# Nanobody design review: polyhydroxyalkanoic acid system family protein

The target was a polyhydroxyalkanoic acid system family protein from the Terrabacteria group.

Target sequence: MPKSTVTVPHTLGKEEALNRLTGLLSQAKAQYGDRITDVHENWTESGGTFSFKAMNFTICGSLDVTDTDVEINGEYPWAAKPFQGTIEATLRERAERLLA

Starting nanobody: QVQLVESGGGSVQAGGSLRLSCAASGSTFSVALYGWFRQAPGKEREGVAALHSPSGRAYYADSVKGRFTVSLDNAKNTVYLQMNSLKPEDTALYYCAALLKENVLLVIFGEFNYWGQGTQVTVSA

Predicted structure:
């Protein structure tokens, strides 16, 4: 499956950045929640993992958070590969807005 | 609104070839991605090939890579799927689908805005 990695700097510190990043997942669930099932998420002090099912695909990702940066990783269906730049830009924009 | 009509399905012996056509009409300028999907009896629908309409770049499932070629004739607004070296496991109902520029993120969920009716491909051993 295609993978994307997006790194966003911030000045919030790890704990505050993590708190805000749970909002990013909540926004995605609100926008696309009727298209997904089997939602799983696991949060730690320094990040989290998530997965969900859409049709016969499992989509998954992770967040790694430090005092100065957030790394967002995602795996998605191969048919989305032409839009990898759009996916990454969307993730970056939303994370930047959330971490500002 | 985009309408899609598939044709070119049929029966063929293993090792043979078929070319599917998908005639697109309506607001085709708005299409970002054309997809070919297939569904065999008792199985979930799967993606076979995709064509990024603006760039002409093609993408394939591993199971068909090297055997299938997707292309677009802009003058006719027709997407083709050339299927070579066909195998019995390629037997399925084949669908054409269109994804609009304004909704490209739907592709993450395997969703497309418009679907054709499908055309049957049967490959005998």
């Amino acid at each position: 499956m295609p993978k994307s990695t997006v790194t966003v700097p911030h000045t919030l510190g790890k704990e505050e950045a993590l708190n805000r990043l749970t909002g990013l997942l909540s926004q995605a669930k609100a926008q696309y929640g009727d298209r997904i099932t089997d939602v799983h998420e696991n949060w730690t002090e320094s990040g989290g993992t998530f997965s969900f099912k859409a049709m016969n695909f499992t989509i998954c990702g992770s967040l790694d958070v430090t005092d100065t940066d957030v790394e967002i990783n995602g795996e998605y269906p191969w048919a989305a590969k032409p839009f990898q730049g759009t996916i990454e830009a969307t993730l970056r924009e939303r994370a930047e807005r959330l971490l500002a | 609104q985009v309408q899609l009509v598939e044709s070119g399905g049929g029966s063929v012996q293993a090792g043979g070839s078929l070319r599917l056509s998908c005639a697109a009409s309506g607001s085709t300028f708005s299409v970002a991605l054309y997809g070919w999907f297939r569904q065999a009896p008792g199985k979930e629908r799967e993606g076979v090939a995709a064509l990024h309409s603006p760039s002409g770049r093609a993408y394939y499932a591993d199971s068909v890579k090297g055997r299938f070629t997707v292309s677009l004739d802009n003058a006719k607004n027709t997407v083709y799927l050339q299927m070579n070296s066909l195998k019995p496991e390629d037997t399925a109902l084949y669908y054409c689908a269109a994804l609009l520029k304004e909704n490209v993120l739907l592709v993450i969920f395997g969703e497309f805005n418009y679907w054709g009716q499908g055309t049957q491909v049967t490959v005998s051993a």

Binding was never measured; every structure and outcome here came from computational prediction.

## CDR3 and CDR2 against the target's hydrophobic surface

The first variant combined V104F and I108V in the binder's CDR3 (numbering is sequential along each chain). Val104 had rested on target Phe83, and Ile108 on target Ile87. Predicted affinity sank far below that of the starting nanobody, which remained the working design. No reliable pose emerged to show whether added bulk at 104 or lost bulk at 108 was responsible.

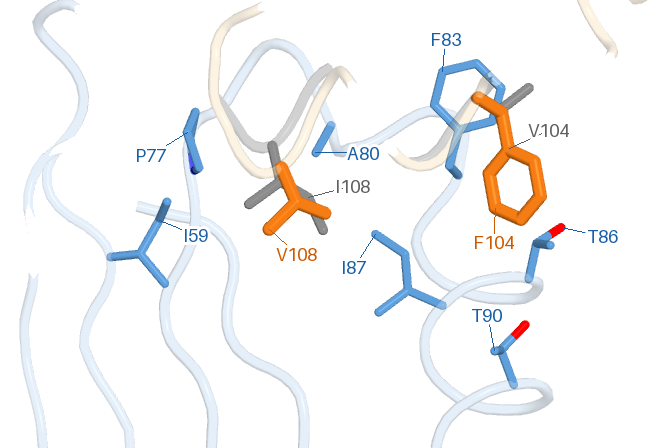
I108V and V104F near target Phe83 and Ile87, with old side chains gray, new ones orange and target residues blue. Here and below, any dashes link polar atoms that lie close in one sampled model; the description keeps to bonds found in a majority of the models.

A50L and Y59L altered CDR2, where Ala50 had touched target Trp78 and Tyr59 had covered target Trp78, Lys81 and Pro82. The predicted outcome was a large loss of affinity. The binder could not be placed with confidence. Leucine may have crowded position 50 or poorly replaced the flat ring at 59.

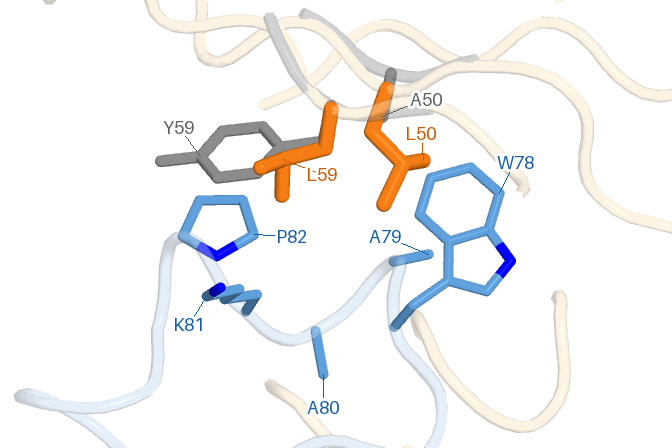
Y59L and A50L, overlaid on the earlier pose, beside target Trp78, Lys81 and Pro82.

L33I in CDR1 came with F109L in CDR3. Leu33 had met target Phe83, while Phe109 had sat among target Tyr32, Arg35, Ile36, Phe52 and Ala54. For modelled binding, the pair was detrimental. The pose was uncertain, though leucine plausibly filled that partly aromatic pocket less fully than phenylalanine.

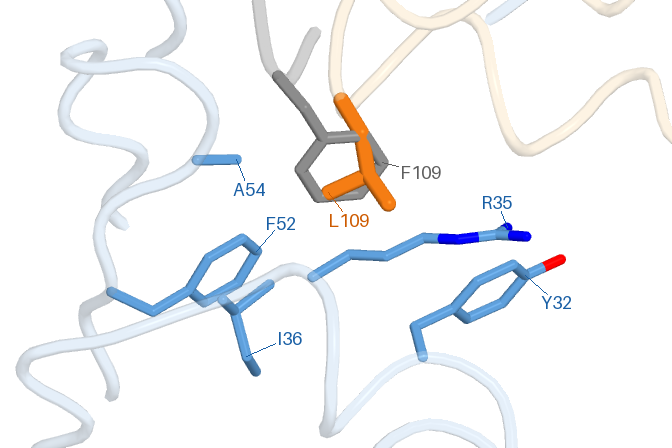
F109L among target Tyr32, Arg35, Ile36, Phe52 and Ala54.

S30N changed a CDR1 serine with no consistent target contact, and I108L changed the CDR3 residue lying against target Ile87. With both present, the binder's hold was predicted to tighten, and this variant became the working design. Asn30 still had no regular partner, Leu108 met target Tyr76, and framework Glu46 gained contact with target Asn56. Leucine branches farther from the backbone and may have fitted better, although neither change was tested alone.

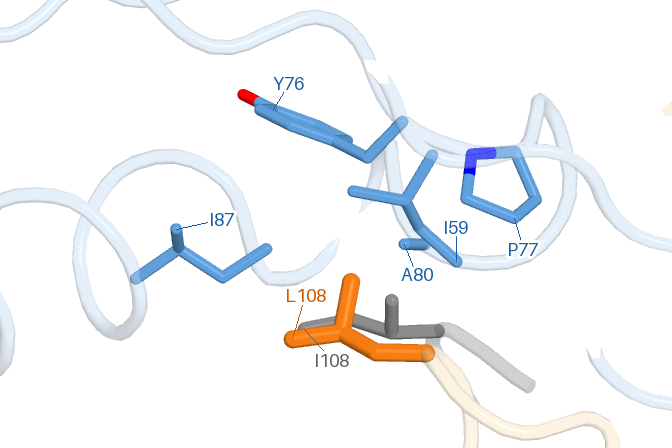
I108L near target Tyr76 and Ile87.

V107P and F109Y both fell in CDR3. Val107 had nestled against target Ala79, Ala80 and Phe83, and Phe109 against target Tyr32, Ile36, Phe52 and Ala54. There was reason to expect much weaker binding, and no dependable complex emerged. Proline may have distorted the loop, or the tyrosine hydroxyl may have been costly to bury.

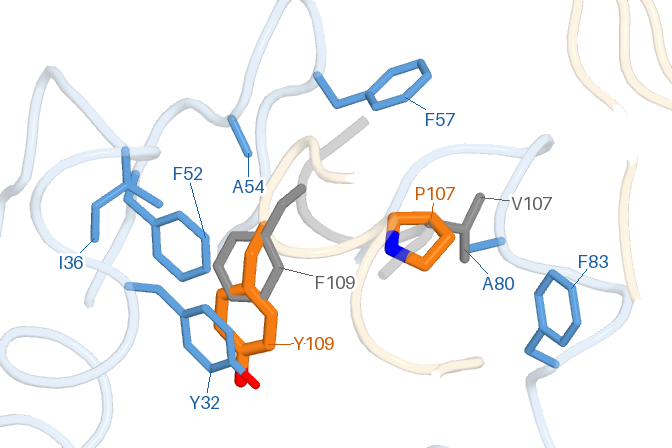
F109Y and V107P with target Tyr32, Phe52, Ala80 and Phe83.

Y59F removed the hydroxyl from the binder ring covering target Trp78, Lys81 and Pro82, while G110F enlarged a CDR3 glycine that had grazed target Met55 and Phe57. Computed affinity fell far below the working design's. The binder adopted a different pose, with Phe59 touching only target Pro82 and Phe110 reaching target Phe57, Ile59, Tyr76, Ala80 and Ile87. The added ring may have found room only at the expense of the earlier fit.

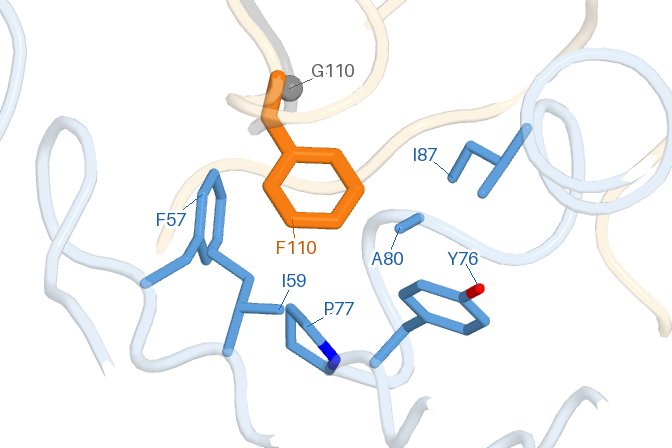
G110F near target Phe57, Ile59 and Tyr76, with the old binder overlaid on the new pose.

## Around target Phe83 and Trp78

V104E and L105F replaced CDR3 neighbors: Val104 had contacted target Phe83, and Leu105 target Ile87 and Thr90. The predicted result was a steep loss of affinity. With no trustworthy pose, a charge beside the target's ring and excess bulk against its helix both remained possible causes.

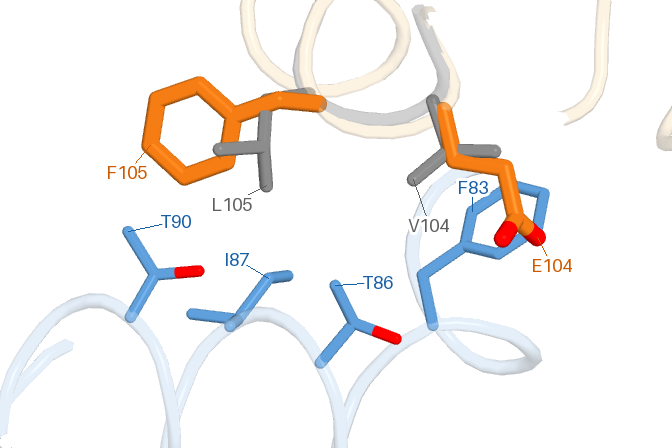
L105F and V104E, overlaid on the earlier pose, near target Phe83, Ile87 and Thr90.

Y59Q replaced the CDR2 tyrosine lying across target Trp78, Lys81 and Pro82, and L99W enlarged a CDR3 contact with target Phe83. Together they were highly detrimental to predicted binding. The binder's placement was unresolved. Glutamine lacks a broad aromatic face, and tryptophan may have overfilled the space at 99.

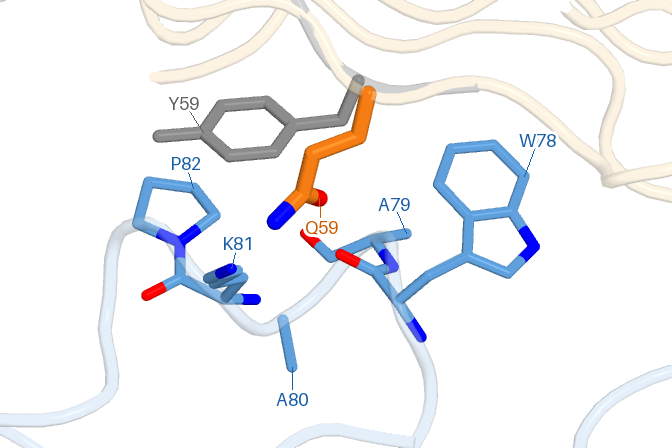
Y59Q, overlaid on the earlier pose, beside target Trp78, Lys81 and Pro82.

## The pocket at target Phe52 and neighboring surfaces

A50Y and F109W enlarged two binder residues: Ala50, beside target Trp78, and Phe109, among target Tyr32, Ile36, Phe52 and Ala54. With these changes, the hold was expected to loosen greatly. Tyr50 touched target Trp78 and Ala79, while Trp109 kept its pocket partners except target Ala54. Such modest contact differences did not explain the size of the loss.

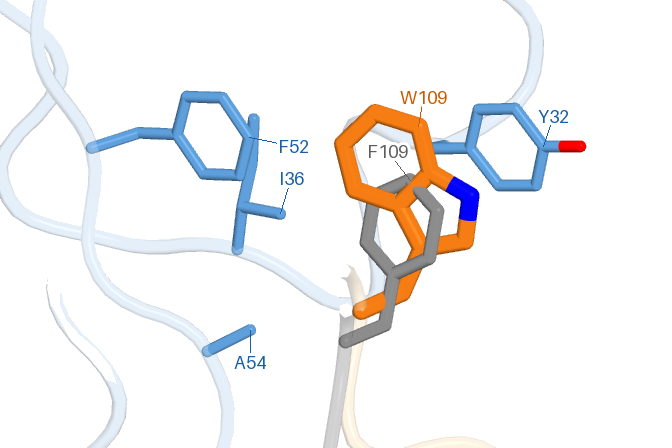
F109W among target Tyr32, Ile36, Phe52 and Ala54.

V107L and L108F added bulk to CDR3, where Val107 had met target Ala79, Ala80 and Phe83, and Leu108 target Tyr76. The prediction pointed to far weaker binding. No convincing pose was found. Since both replacements were hydrophobic, size or shape seemed the likelier difficulty.

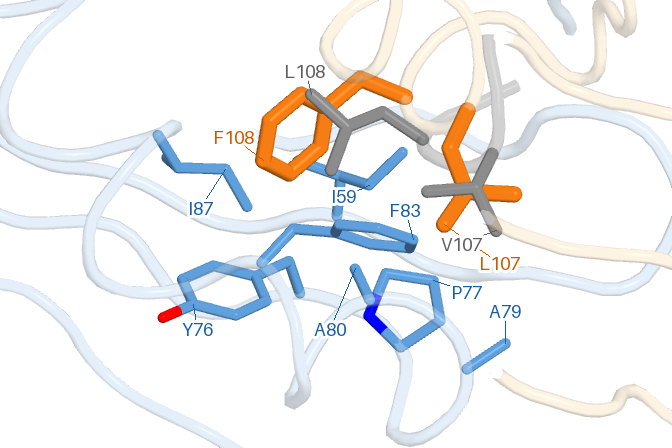
L108F and V107L near target Tyr76, Ala79, Ala80 and Phe83.

Y59R and F109M exchanged two binder rings for flexible chains. Tyr59 had spanned target Trp78, Lys81 and Pro82, and Phe109 had occupied the pocket at target Phe52. Modelled affinity dropped far beneath the working design's. The new contacts were uncertain, but either chain may have packed less well than the rigid ring it replaced.

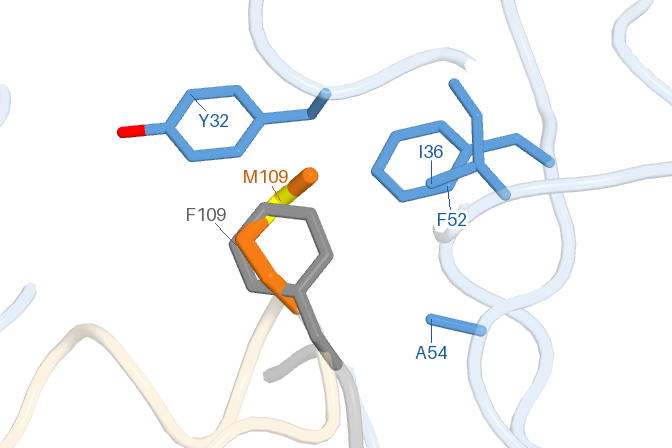
F109M beside target Tyr32, Ile36, Phe52 and Ala54.

## The CDR loops and their surroundings

L33E and G110D introduced acids where binder Leu33 had leaned on target Phe83 and binder Gly110 had brushed target Met55 and Phe57. The computed outcome was a large loss of affinity, without a credible pose. Either carboxylate could have been costly to strip of water beside these nonpolar residues.

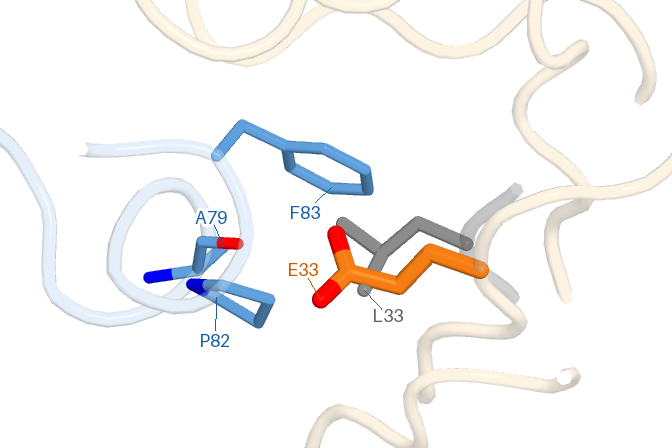
L33E near target Ala79, Pro82 and Phe83.

L106G removed a CDR3 side chain that had only skimmed target Arg35, and V107M lengthened the one facing target Ala79, Ala80 and Phe83. For predicted binding, this was strongly detrimental. The complex was poorly defined; glycine may have made the loop too flexible, or methionine may have fitted badly in valine's place.

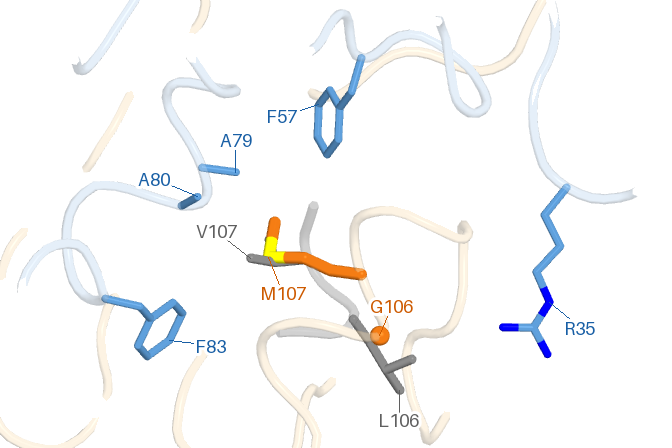
V107M and L106G, overlaid on the earlier pose, near target Arg35, Ala80 and Phe83.

R57E and A58G changed two CDR2 residues that had no persistent contact with the target. With both in place, the modelled hold tightened, and they were carried into the working design. Neither new residue made steady contact, and binder Leu99 lost its contact with target Phe83, so the contacts did not explain the gain. Altered charge or backbone freedom next to binder Tyr59 may have helped indirectly.

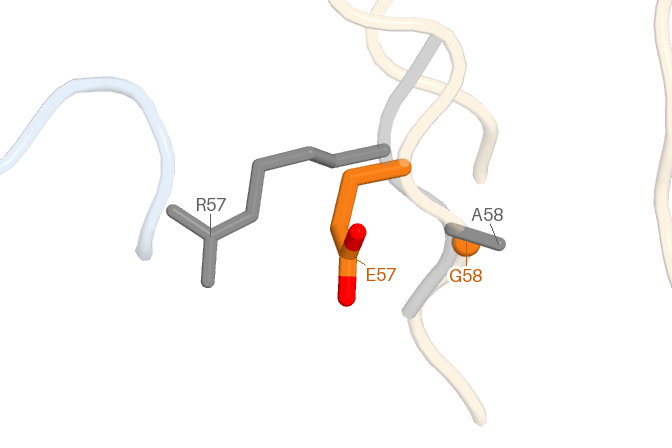
R57E and A58G, with no target residue near enough to draw.

## Contacts with target Arg35, Pro82 and Phe83

V107A trimmed the binder valine against target Ala79, Ala80 and Phe83, while E111F replaced the CDR3 glutamate that had formed a salt bridge with target Arg35. Binding, as predicted, was greatly reduced. Ala107 lost target Ala79, and Phe111 touched target Arg35, Ala54 and Met55 without the charge pairing. Binder Phe37, Leu99 and Trp115 gained target Phe57, Phe83 and Met55, respectively, but binder Gly47 lost its backbone hydrogen bond to target Asn56. The extra nonpolar contact apparently could not repay these losses.

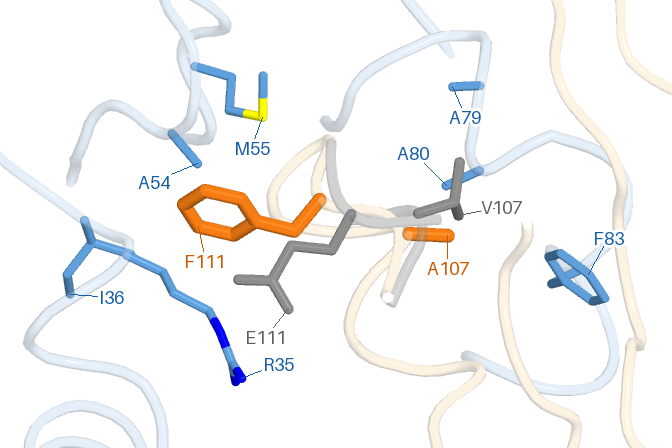
V107A and E111F with target Arg35, Met55, Ala79, Ala80 and Phe83.

L33Y and E111Y put tyrosines in place of binder Leu33, which had touched target Phe83, and binder Glu111, which had paired with target Arg35. Much weaker binding was expected, and the binder had no reliable placement. Crowding at 33 or removal of the salt bridge could have been responsible.

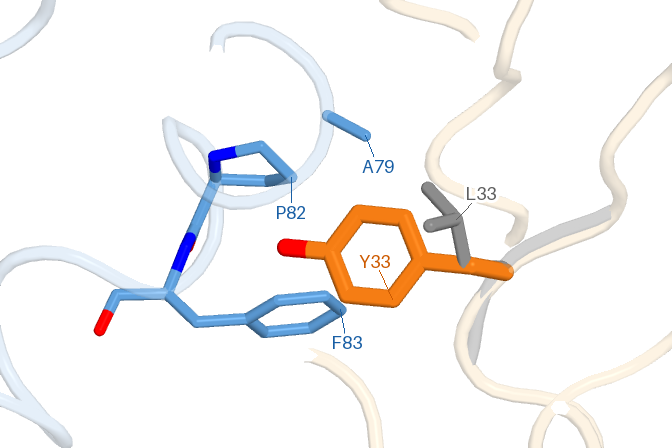
L33Y, overlaid on the earlier pose, near target Ala79, Pro82 and Phe83.

H52Y changed the CDR2 histidine against target Pro82 and Phe83, and L108I restored isoleucine where binder Leu108 had met target Tyr76. Predicted affinity sank below that of the working design, which was kept. Tyr52 retained both partners, while Ile108 returned to target Ile87. Binder Leu99 regained target Phe83, and the hydrogen bond from binder Gly47 to target Asn56 disappeared. This was consistent with a preference for leucine at 108, although H52Y could also have caused the decline.

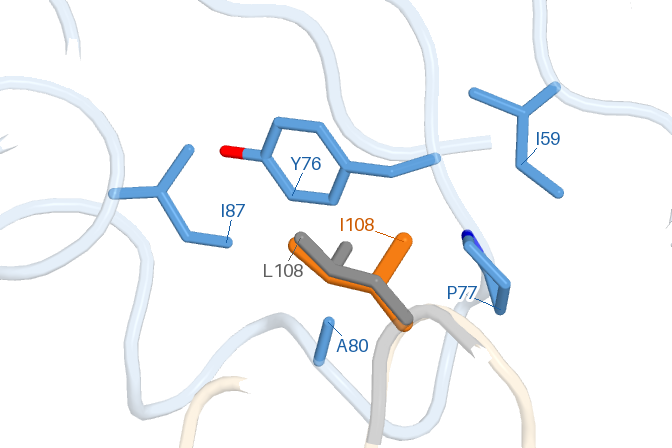
L108I near target Tyr76 and Ile87.

## The whole interface

The best design carried S30N, R57E, A58G and I108L. Its predicted binding was far better than the starting nanobody's, and its interface was modelled with moderate confidence.

Final sequence: QVQLVESGGGSVQAGGSLRLSCAASGSTFNVALYGWFRQAPGKEREGVAALHSPSGEGYYADSVKGRFTVSLDNAKNTVYLQMNSLKPEDTALYYCAALLKENVLLVLFGEFNYWGQGTQVTVSA

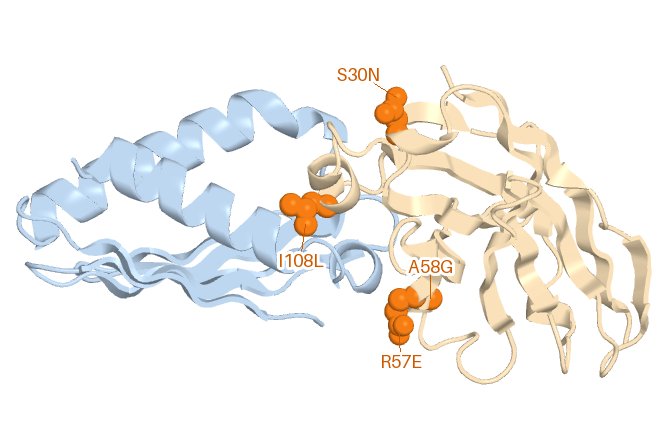
The final complex, with the target pale blue, the binder pale orange and side chains that differ from the start as orange spheres.

The predictions favored a closely fitted, mostly hydrophobic CDR3. Phe109 occupied the pocket of target Tyr32, Ile36, Phe52 and Ala54, and variants with leucine, methionine, tyrosine or tryptophan there all fared worse. Compact, branched Val107 suited target Ala79, Ala80 and Phe83, while Leu108 met target Tyr76 and Leu105 met target Ile87 and Thr90. Because changes always came in pairs, each positional preference remained an inference.

Binder Ala32, Leu33, His52 and Val104 also gathered around target Phe83, and tyrosine was the favored ring at binder position 59, across target Trp78, Lys81 and Pro82. Two polar links accompanied this packing: the salt bridge from binder Glu111 to target Arg35, and the backbone hydrogen bond from binder Gly47 to target Asn56. The nanobody framework added Phe37 and Arg45 against target Met55, and Glu46 against target Asn56.

The predictions disfavored variants that put charges against nonpolar target surfaces, replaced binder Glu111 with a ring, or added bulky side chains at binder positions 33, 50, 99, 104, 105, 108 or 110. They favored keeping the aromatic anchors, compact aliphatic contacts and polar links, while adjusting side-chain shape modestly and varying loop residues just outside the interface.